Mutations in a nanobody directed at SpoVG

The target is the putative septation protein SpoVG: MDITDIRIKKVESKNSGSKLLAYVAVTFDNCLVLHNIRVIKGQKGVFIAMPNRRTRVGEYKDIVHPISQDFRKTLQTSIFKEYVRENPADLELELDF

The starting nanobody, numbered sequentially along its chain, is: QVQLVESGGGLVQAGGSLRLSCAASGFDVSEFMTRWYRQAPGKEREWVAAILGEDGETYYADSVKGRFTISRDNAKNTVYLQMNSLKPEDTAVYYCNVLLVNEGLYLVSYWGQGTQVTVSA

Structure prediction before any mutation:
Amino acid sequence: MDITDIRIKKVESKNSGSKLLAYVAVTFDNCLVLHNIRVIKGQKGVFIAMPNRRTRVGEYKDIVHPISQDFRKTLQTSIFKEYVRENPADLELELDF
Amino acid sequence: QVQLVESGGGLVQAGGSLRLSCAASGFDVSEFMTRWYRQAPGKEREWVAAILGEDGETYYADSVKGRFTISRDNAKNTVYLQMNSLKPEDTAVYYCNVLLVNEGLYLVSYWGQGTQVTVSA
């Protein structure tokens, strides 16, 4: 299963205090697109969240996710590479070494 | 262990040139995006240039386009910033930065210690 396109829509709002950086759409094998992948700035760094839905009890459940560790790494690495290619100045993370 | 060590800073007259080096260890500069930032006294740190890992594509801040060139030597695992036509406004501490994916699949950044560049009028 090959990633054949990645489209990133950056979130520009700072007024919400949101840690959401972007929405991502990934196309697989030129035949299937996965929408609403999110790039999120967390306490441990930036991570990828899969599309989800709200359950009756108010919890969030992923509607799609990678089931192999190798594919999970490939998916997340591919999205990160495209994000930084489009936003080379972005992600001014914690500077304490 | 990720480590970035900058060198090549110094004092130079306006119109002069310097080449900064960022020696990297603990990762391959050919796999990850490496960036240069700078910080002048009393100012916020600003992005200067970037080189992408796989493709080697380069990007520059408008203030340095045409004067600065980012490059790398994969065999030496080192990234360079060639600075030409230097101006007093380029006076700053220059920092090397890398964005890596860690074991938890988080994208995080690492910084070098910085090297001082001073451009006299």

All structures and all changes in binding described here come from prediction, not from measurement.

The L99Y variant ranks lower than the starting design, which serves as the reference until a variant outranks it. Leu99, in the nanobody's CDR3, lies against the target's Val84 and Leu91. With tyrosine there, the complex has no reliable predicted arrangement. A rigid ring with a polar tip may fit poorly between these aliphatic side chains.

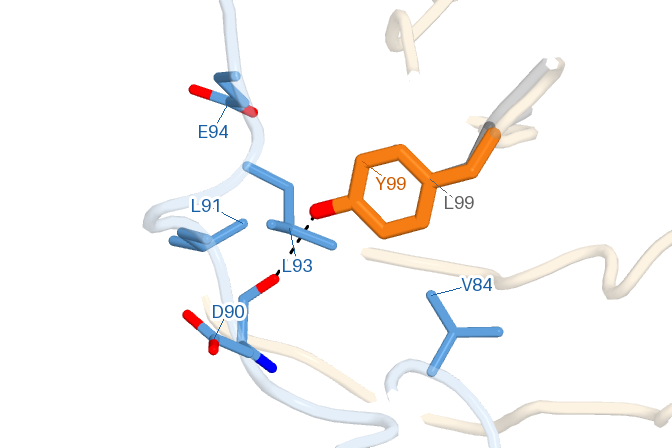
L99Y is shown near the target's Val84 and Leu91, with the old side chain in gray, the new one in orange and target residues in blue. These views use one predicted model apiece and draw its polar contacts as dashes; the description keeps to bonds found in a majority of the models.

For E57D/L99F/L107N, the predicted effect is strongly negative. In the reference, Glu57 of CDR2 only grazes the target's Arg85, whereas Leu107 of CDR3 rests on the target's Phe80 and forms a main-chain hydrogen bond with its Val46. The variant cannot be placed with confidence. Both leucines have hydrophobic partners, so either the ring at 99 or the polar amide at 107 could be responsible.

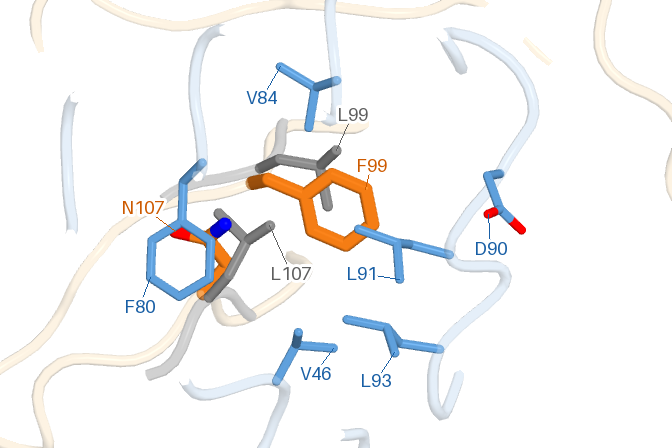
L107N and L99F are overlaid on the reference pose near the target's Val46, Phe80, Val84 and Leu91.

Y106P/L107F ranks far lower. The nanobody's Tyr106 normally covers the target's Lys44, Gly45 and Phe47, where a loop runs into a strand, but the variant finds no dependable binding mode. Proline removes the aromatic surface and constrains the backbone beside the hydrogen bond to Val46, while phenylalanine adds bulk next to Phe80. Either could disturb this stretch of CDR3.

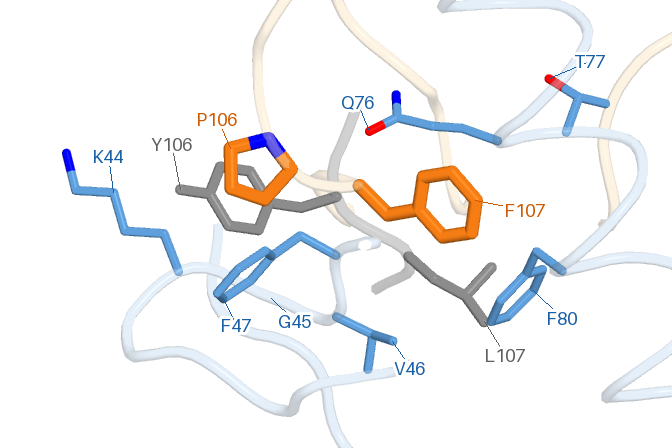
L107F and Y106P are shown with the target's Lys44, Gly45, Val46, Phe47 and Phe80.

Combining Y59F in CDR2 with L107I gives a negative predicted effect. Phe59 keeps the tyrosine's contact with the target's Pro88 and also reaches Arg85, while Ile107 preserves both the bond to Val46 and the contact with Phe80. The nanobody's Asp55 and Glu57 even gain salt bridges to Arg85. These contacts do not explain the decline, and they show that added interactions need not improve a design.

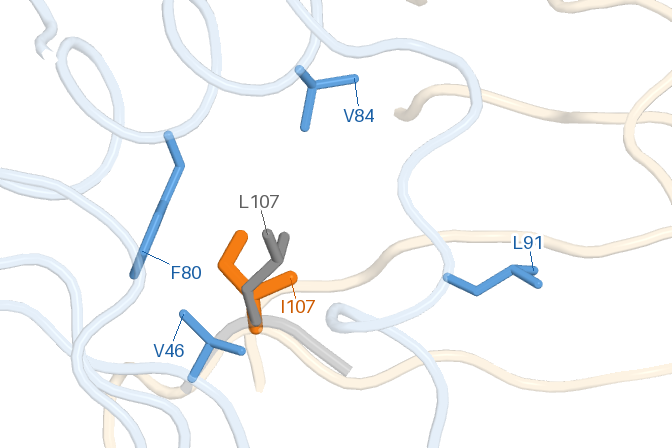
L107I is shown among the target's Val46, Phe80, Val84 and Leu91.

The CDR3 pair V108H/S109A probably ranks lower. Val108 originally skims the target's Lys44 and Gly45, and Ser109 skims Leu93, Glu94 and Phe97 in the C-terminal tail. In the variant, His108 lies against Leu95 and Ala109 against Glu94. The nanobody's Tyr37 gains a hydrogen bond to Glu94, and its Asp55 and Glu57 again pair with Arg85. The tail appears to be held differently, with no evident benefit.

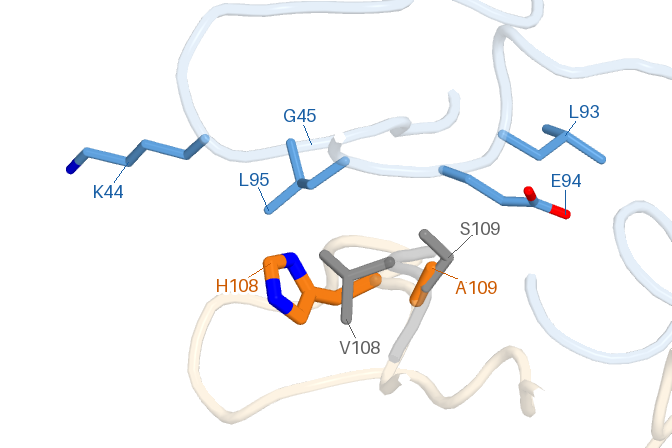
V108H and S109A are shown with the target's Lys44, Gly45, Leu93, Glu94 and Leu95.

V101F alone has a negative predicted effect. Val101 of CDR3 touches Phe80 on the target's helix. Phenylalanine keeps this contact and extends to Gln76 and Thr77, and the nanobody's Ser109 gains a hydrogen bond to the backbone of Leu93. The contacts offer no clear reason for the result, although the compact valine may simply fit the helix surface better.

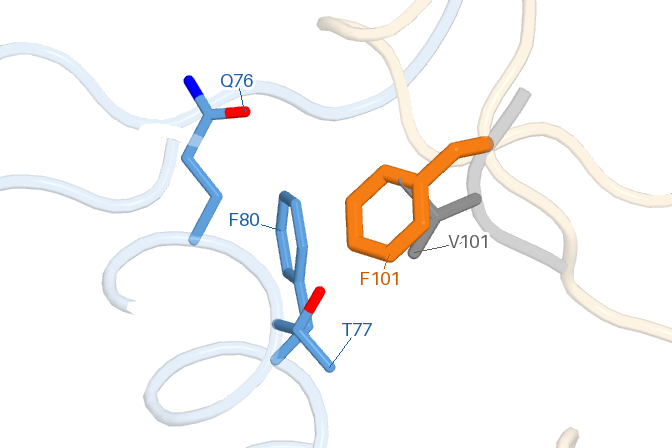
V101F is shown beside the target's Gln76, Thr77 and Phe80.

With R35M, the design ranks far lower. Arg35, in CDR1, donates hydrogen bonds to the backbone of Pro88 and Asp90 in the loop that follows the target's helix. Methionine has much of arginine's length but no donor groups, and the variant's position on the target is unresolved. This single mutation suggests that the guanidinium group anchors the loop by holding its carbonyl oxygens.

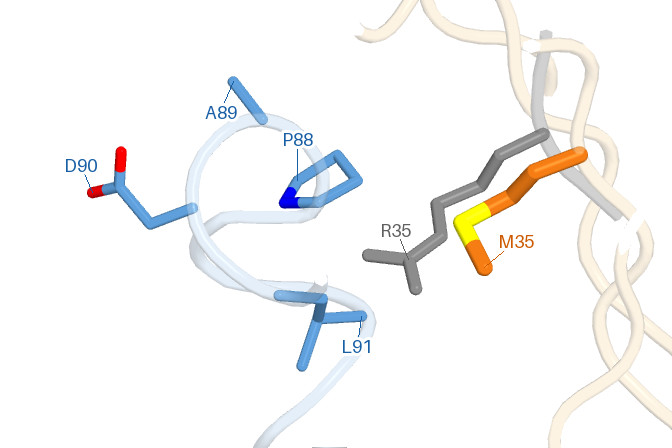
R35M is shown facing the target's Pro88, Ala89, Asp90 and Leu91.

The predicted effect of V101S/L107D/S109N is strongly negative. The nanobody's Val101 and Leu107 both lean on the target's Phe80, and here both become polar, while Ser109 beside the tail becomes larger. No convincing complex emerges. Burying a carboxylate against a phenyl ring is generally costly, but its share cannot be separated from those of the other mutations.

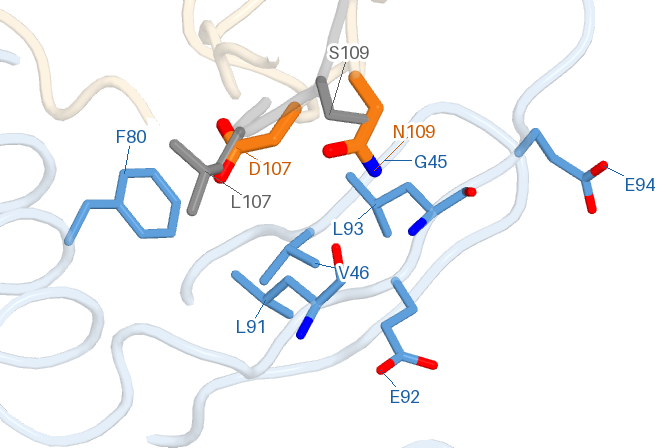
L107D and S109N are overlaid on the reference pose near the target's Val46, Phe80, Leu93 and Glu94.

N102E/L107M also falls far below the reference. Asn102 of CDR3 makes only glancing contact with the target's Lys44. Glutamate could in principle pair with that lysine, and methionine keeps position 107 hydrophobic beside Phe80, yet the binding geometry becomes uncertain. Plausible chemistry at each position is not enough here, and the cause remains open.

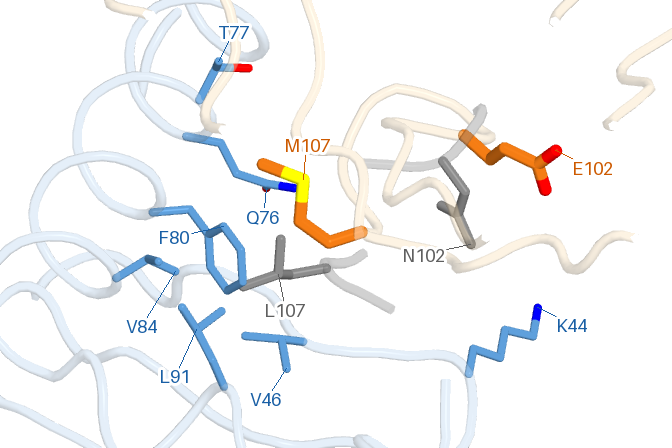
L107M and N102E are shown with the target's Lys44, Val46 and Phe80.

The variant carrying L52W/V108E ranks lower. In the reference, Leu52 of CDR2 sits against the target's Arg85, and Val108 is at the margin of the contact with Lys44 and Gly45. The prediction gives no firm placement for the variant. The indole may be too large to lie against the helix, or the new charge may be unwelcome in CDR3.

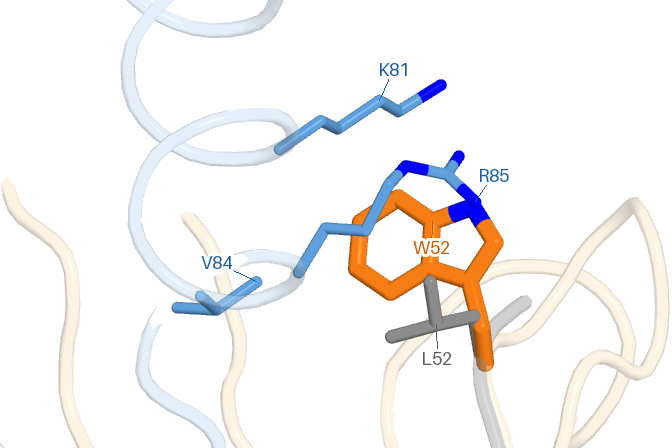
L52W is shown near the target's Lys81, Val84 and Arg85.

L99A/S109N has a negative predicted effect, and its orientation on the target is unclear. Alanine removes most of the side chain that meets the target's Val84 and Leu91, while asparagine enlarges a residue that only brushes the tail. Together with L99Y, this is consistent with a preference for a medium-sized aliphatic residue at 99, although Asn109 may contribute.

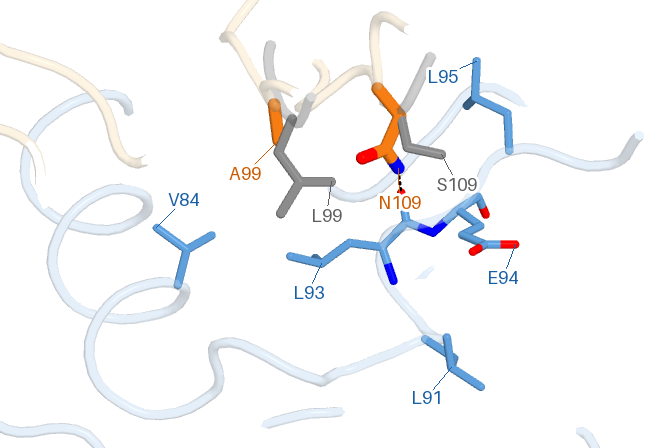
S109N and L99A are shown with the target's Val84, Leu91, Leu93 and Glu94.

Introducing L52K/S109W makes the design rank far lower. Lysine puts a positive charge where the nanobody's leucine meets the target's Arg85, and tryptophan replaces a small serine close to Leu93, Glu94 and Phe97. Repulsion and crowding are both possible, but the modelled complex is too uncertain to distinguish them.

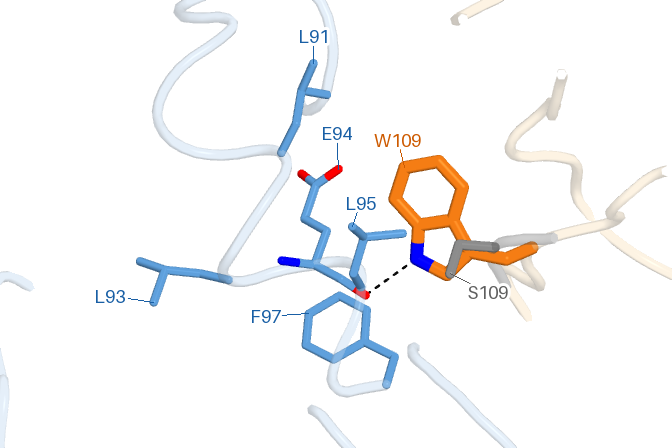
S109W is shown beside the target's Leu93, Glu94, Leu95 and Phe97.

For N102E/Y106H/Y110E, all in CDR3, the predicted effect is again strongly negative. Histidine offers less surface than tyrosine to the target's Lys44, Gly45 and Phe47. Asn102 is peripheral, and Tyr110 has no persistent target contact. The variant lacks a well-defined binding mode, which could reflect lost packing or the effect of two new carboxylates on the loop's shape.

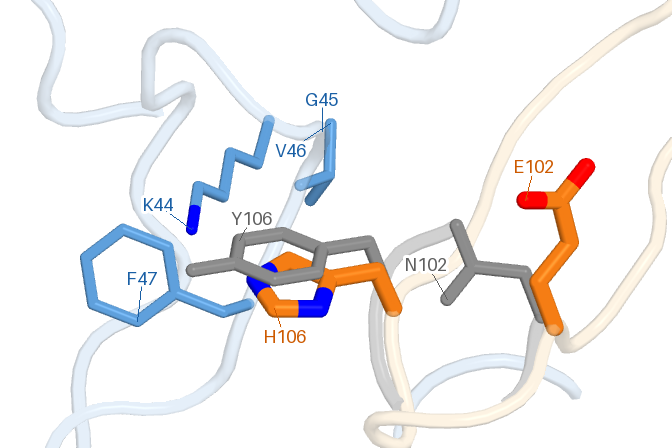
Y106H and N102E are shown with the target's Lys44, Gly45, Val46 and Phe47.

V101A/Y106S/Y110W ranks far below the reference. It trims the side chain that meets the target's Phe80 and the one that covers Lys44, Gly45 and Phe47, while enlarging a residue with no regular partner on the target. No trustworthy arrangement is predicted. A reasonable inference is that bulk at 110 cannot make up for surface lost at 101 and 106.

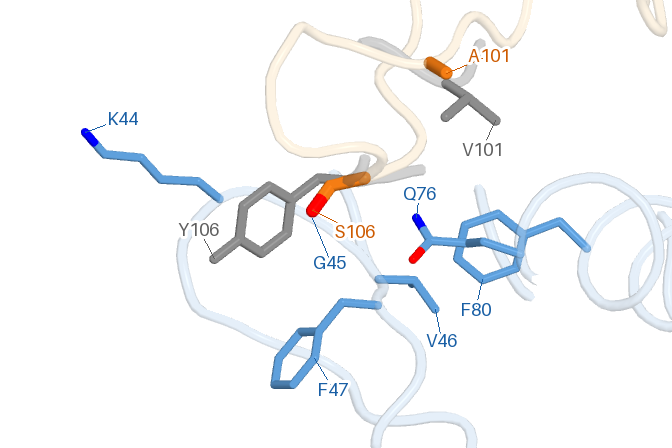
Y106S and V101A are shown with the target's Lys44, Gly45, Phe47 and Phe80.

T58L ranks higher and becomes the reference. Neither threonine nor leucine at this CDR2 position makes a lasting contact with the target. The difference appears in CDR1, where Phe32 now lies against Phe80, Lys81 and Val84 on the target's helix. The benefit therefore seems indirect, perhaps a shift in the nanobody's loops that brings an aromatic ring onto this largely hydrophobic patch.

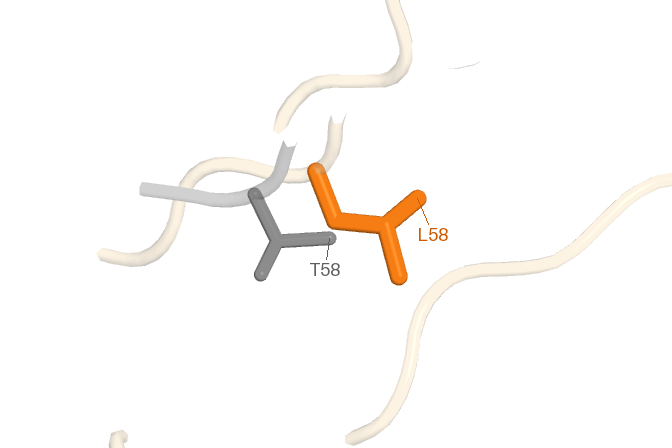
T58L is shown with no target residue close enough to be drawn.

On this new reference, R35Y has a strongly negative predicted effect. The nanobody's hydrogen bonds from Arg35 to the backbone of the target's Pro88 and Asp90 give way to an ill-defined complex. Tyrosine has a donor, but one hydroxyl on a rigid ring is unlikely to reproduce the reach and multiple bonds of arginine. Methionine and tyrosine thus point to the same requirement.

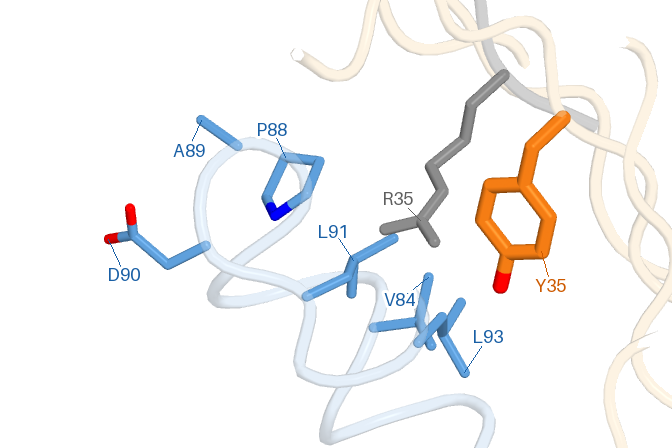
R35Y is shown with the target's Pro88, Ala89, Asp90 and Leu91.

T34M/V101P/N102T ranks far lower, with no secure placement on the target. Thr34 of CDR1 has no consistent target contact, and Asn102 hardly reaches the target's Lys44. Proline at 101 replaces a direct partner of Phe80 and restricts the CDR3 backbone, making it a likely cause, though methionine could also alter the nanobody's internal packing.

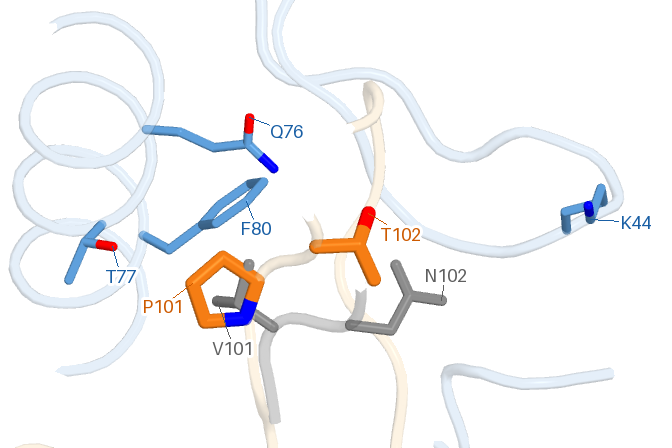
V101P and N102T are shown near the target's Lys44, Gln76, Thr77 and Phe80.

The predicted effect of S30T/D55E/Y106R is positive, and all three mutations join T58L in the reference. Positions 30 in CDR1 and 55 in CDR2 have no stable target contact before or after. Arg106 lies on the target's Lys44, Gly45 and Phe47 as tyrosine did, suggesting that its long chain and flat guanidinium can substitute for a ring. The nanobody's Leu52 also gains contact with Val84, and its Ser109 and Trp111 form hydrogen bonds to the backbone of Glu92. No single mutation can be credited.

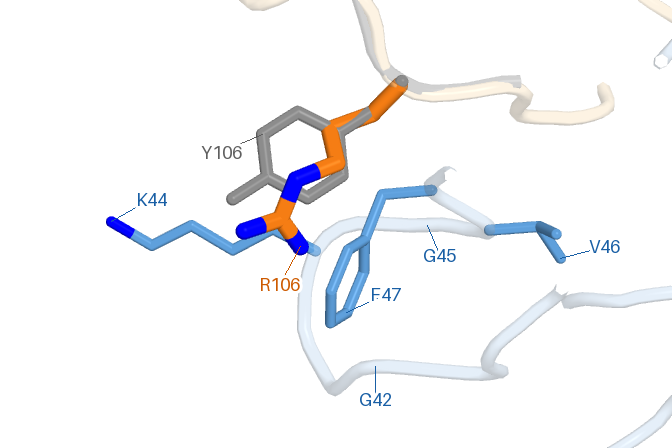
Y106R is shown with the target's Lys44, Gly45, Val46 and Phe47.

N102T/E103P ranks higher than that reference and replaces it. Threonine gives up the faint contact of Asn102 with the target's Lys44, and neither glutamate nor proline at 103 engages the target steadily. Direct contacts therefore do not account for the gain. Proline may help set the turn of CDR3, but it is not tested apart from threonine.

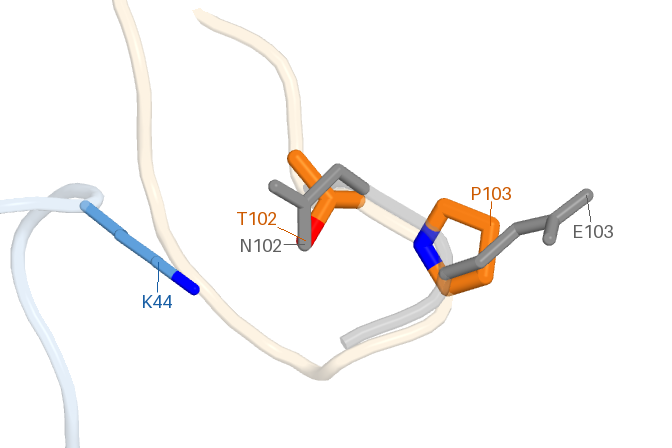
N102T and E103P are shown near the target's Lys44.

The best design overall carries S30T/D55E/T58L/N102T/E103P/Y106R. It ranks far higher than the start and has a confidently predicted interface. Its sequence is: QVQLVESGGGLVQAGGSLRLSCAASGFDVTEFMTRWYRQAPGKEREWVAAILGEEGELYYADSVKGRFTISRDNAKNTVYLQMNSLKPEDTAVYYCNVLLVTPGLRLVSYWGQGTQVTVSA

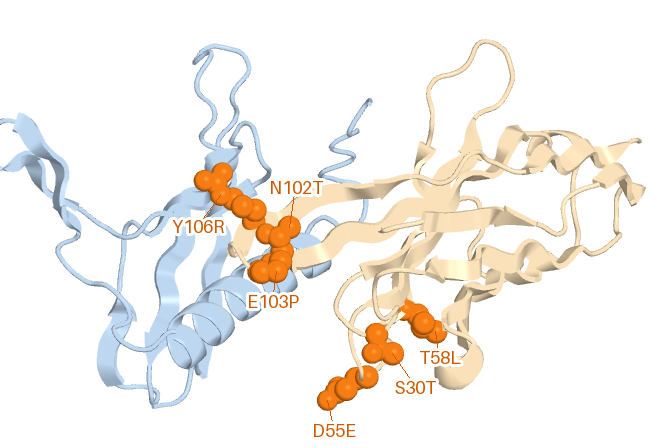
The final complex is shown with the target in pale blue, the nanobody in pale orange and the side chains that differ from the start as orange spheres.

On the target's helix, the predictions favor hydrophobic side chains of well-matched size. The nanobody's Phe32, Val101 and Leu107 gather around Phe80, its Phe32, Met33 and Leu52 cover Val84, and its Leu105 lies along Arg72, Lys73 and Gln76. The target's Arg85 pairs with Glu57 and is flanked by Leu52 and Tyr59. At the target's strand, the favored arrangement is a main-chain hydrogen bond from Leu107 to Val46, with a large side chain at 106, arginine or tyrosine, over Gly45 and Phe47.

For the loop after the helix, the predictions favor hydrogen-bond donors directed at the target's backbone. The nanobody's Arg35 reaches Pro88, Asp90 and Leu91, its Tyr37 reaches Ala89, and its Ser109 and Trp111 reach Glu92, which also forms a salt bridge with the framework's Arg45. The nanobody's Trp47 and Tyr59 supply aromatic surfaces for Pro88.

The clearest changes to avoid are replacing Arg35 and placing an aromatic ring at 99 or 101, although Leu99 is not among the final design's main contacts. Every variant that alters Leu52, Leu107 or Ser109 also ranks lower, one only probably so, but always alongside other mutations. The predictions favor preserving these residues and the shape of the core interface, and seeking gains at its edges and in loop positions that do not touch the target.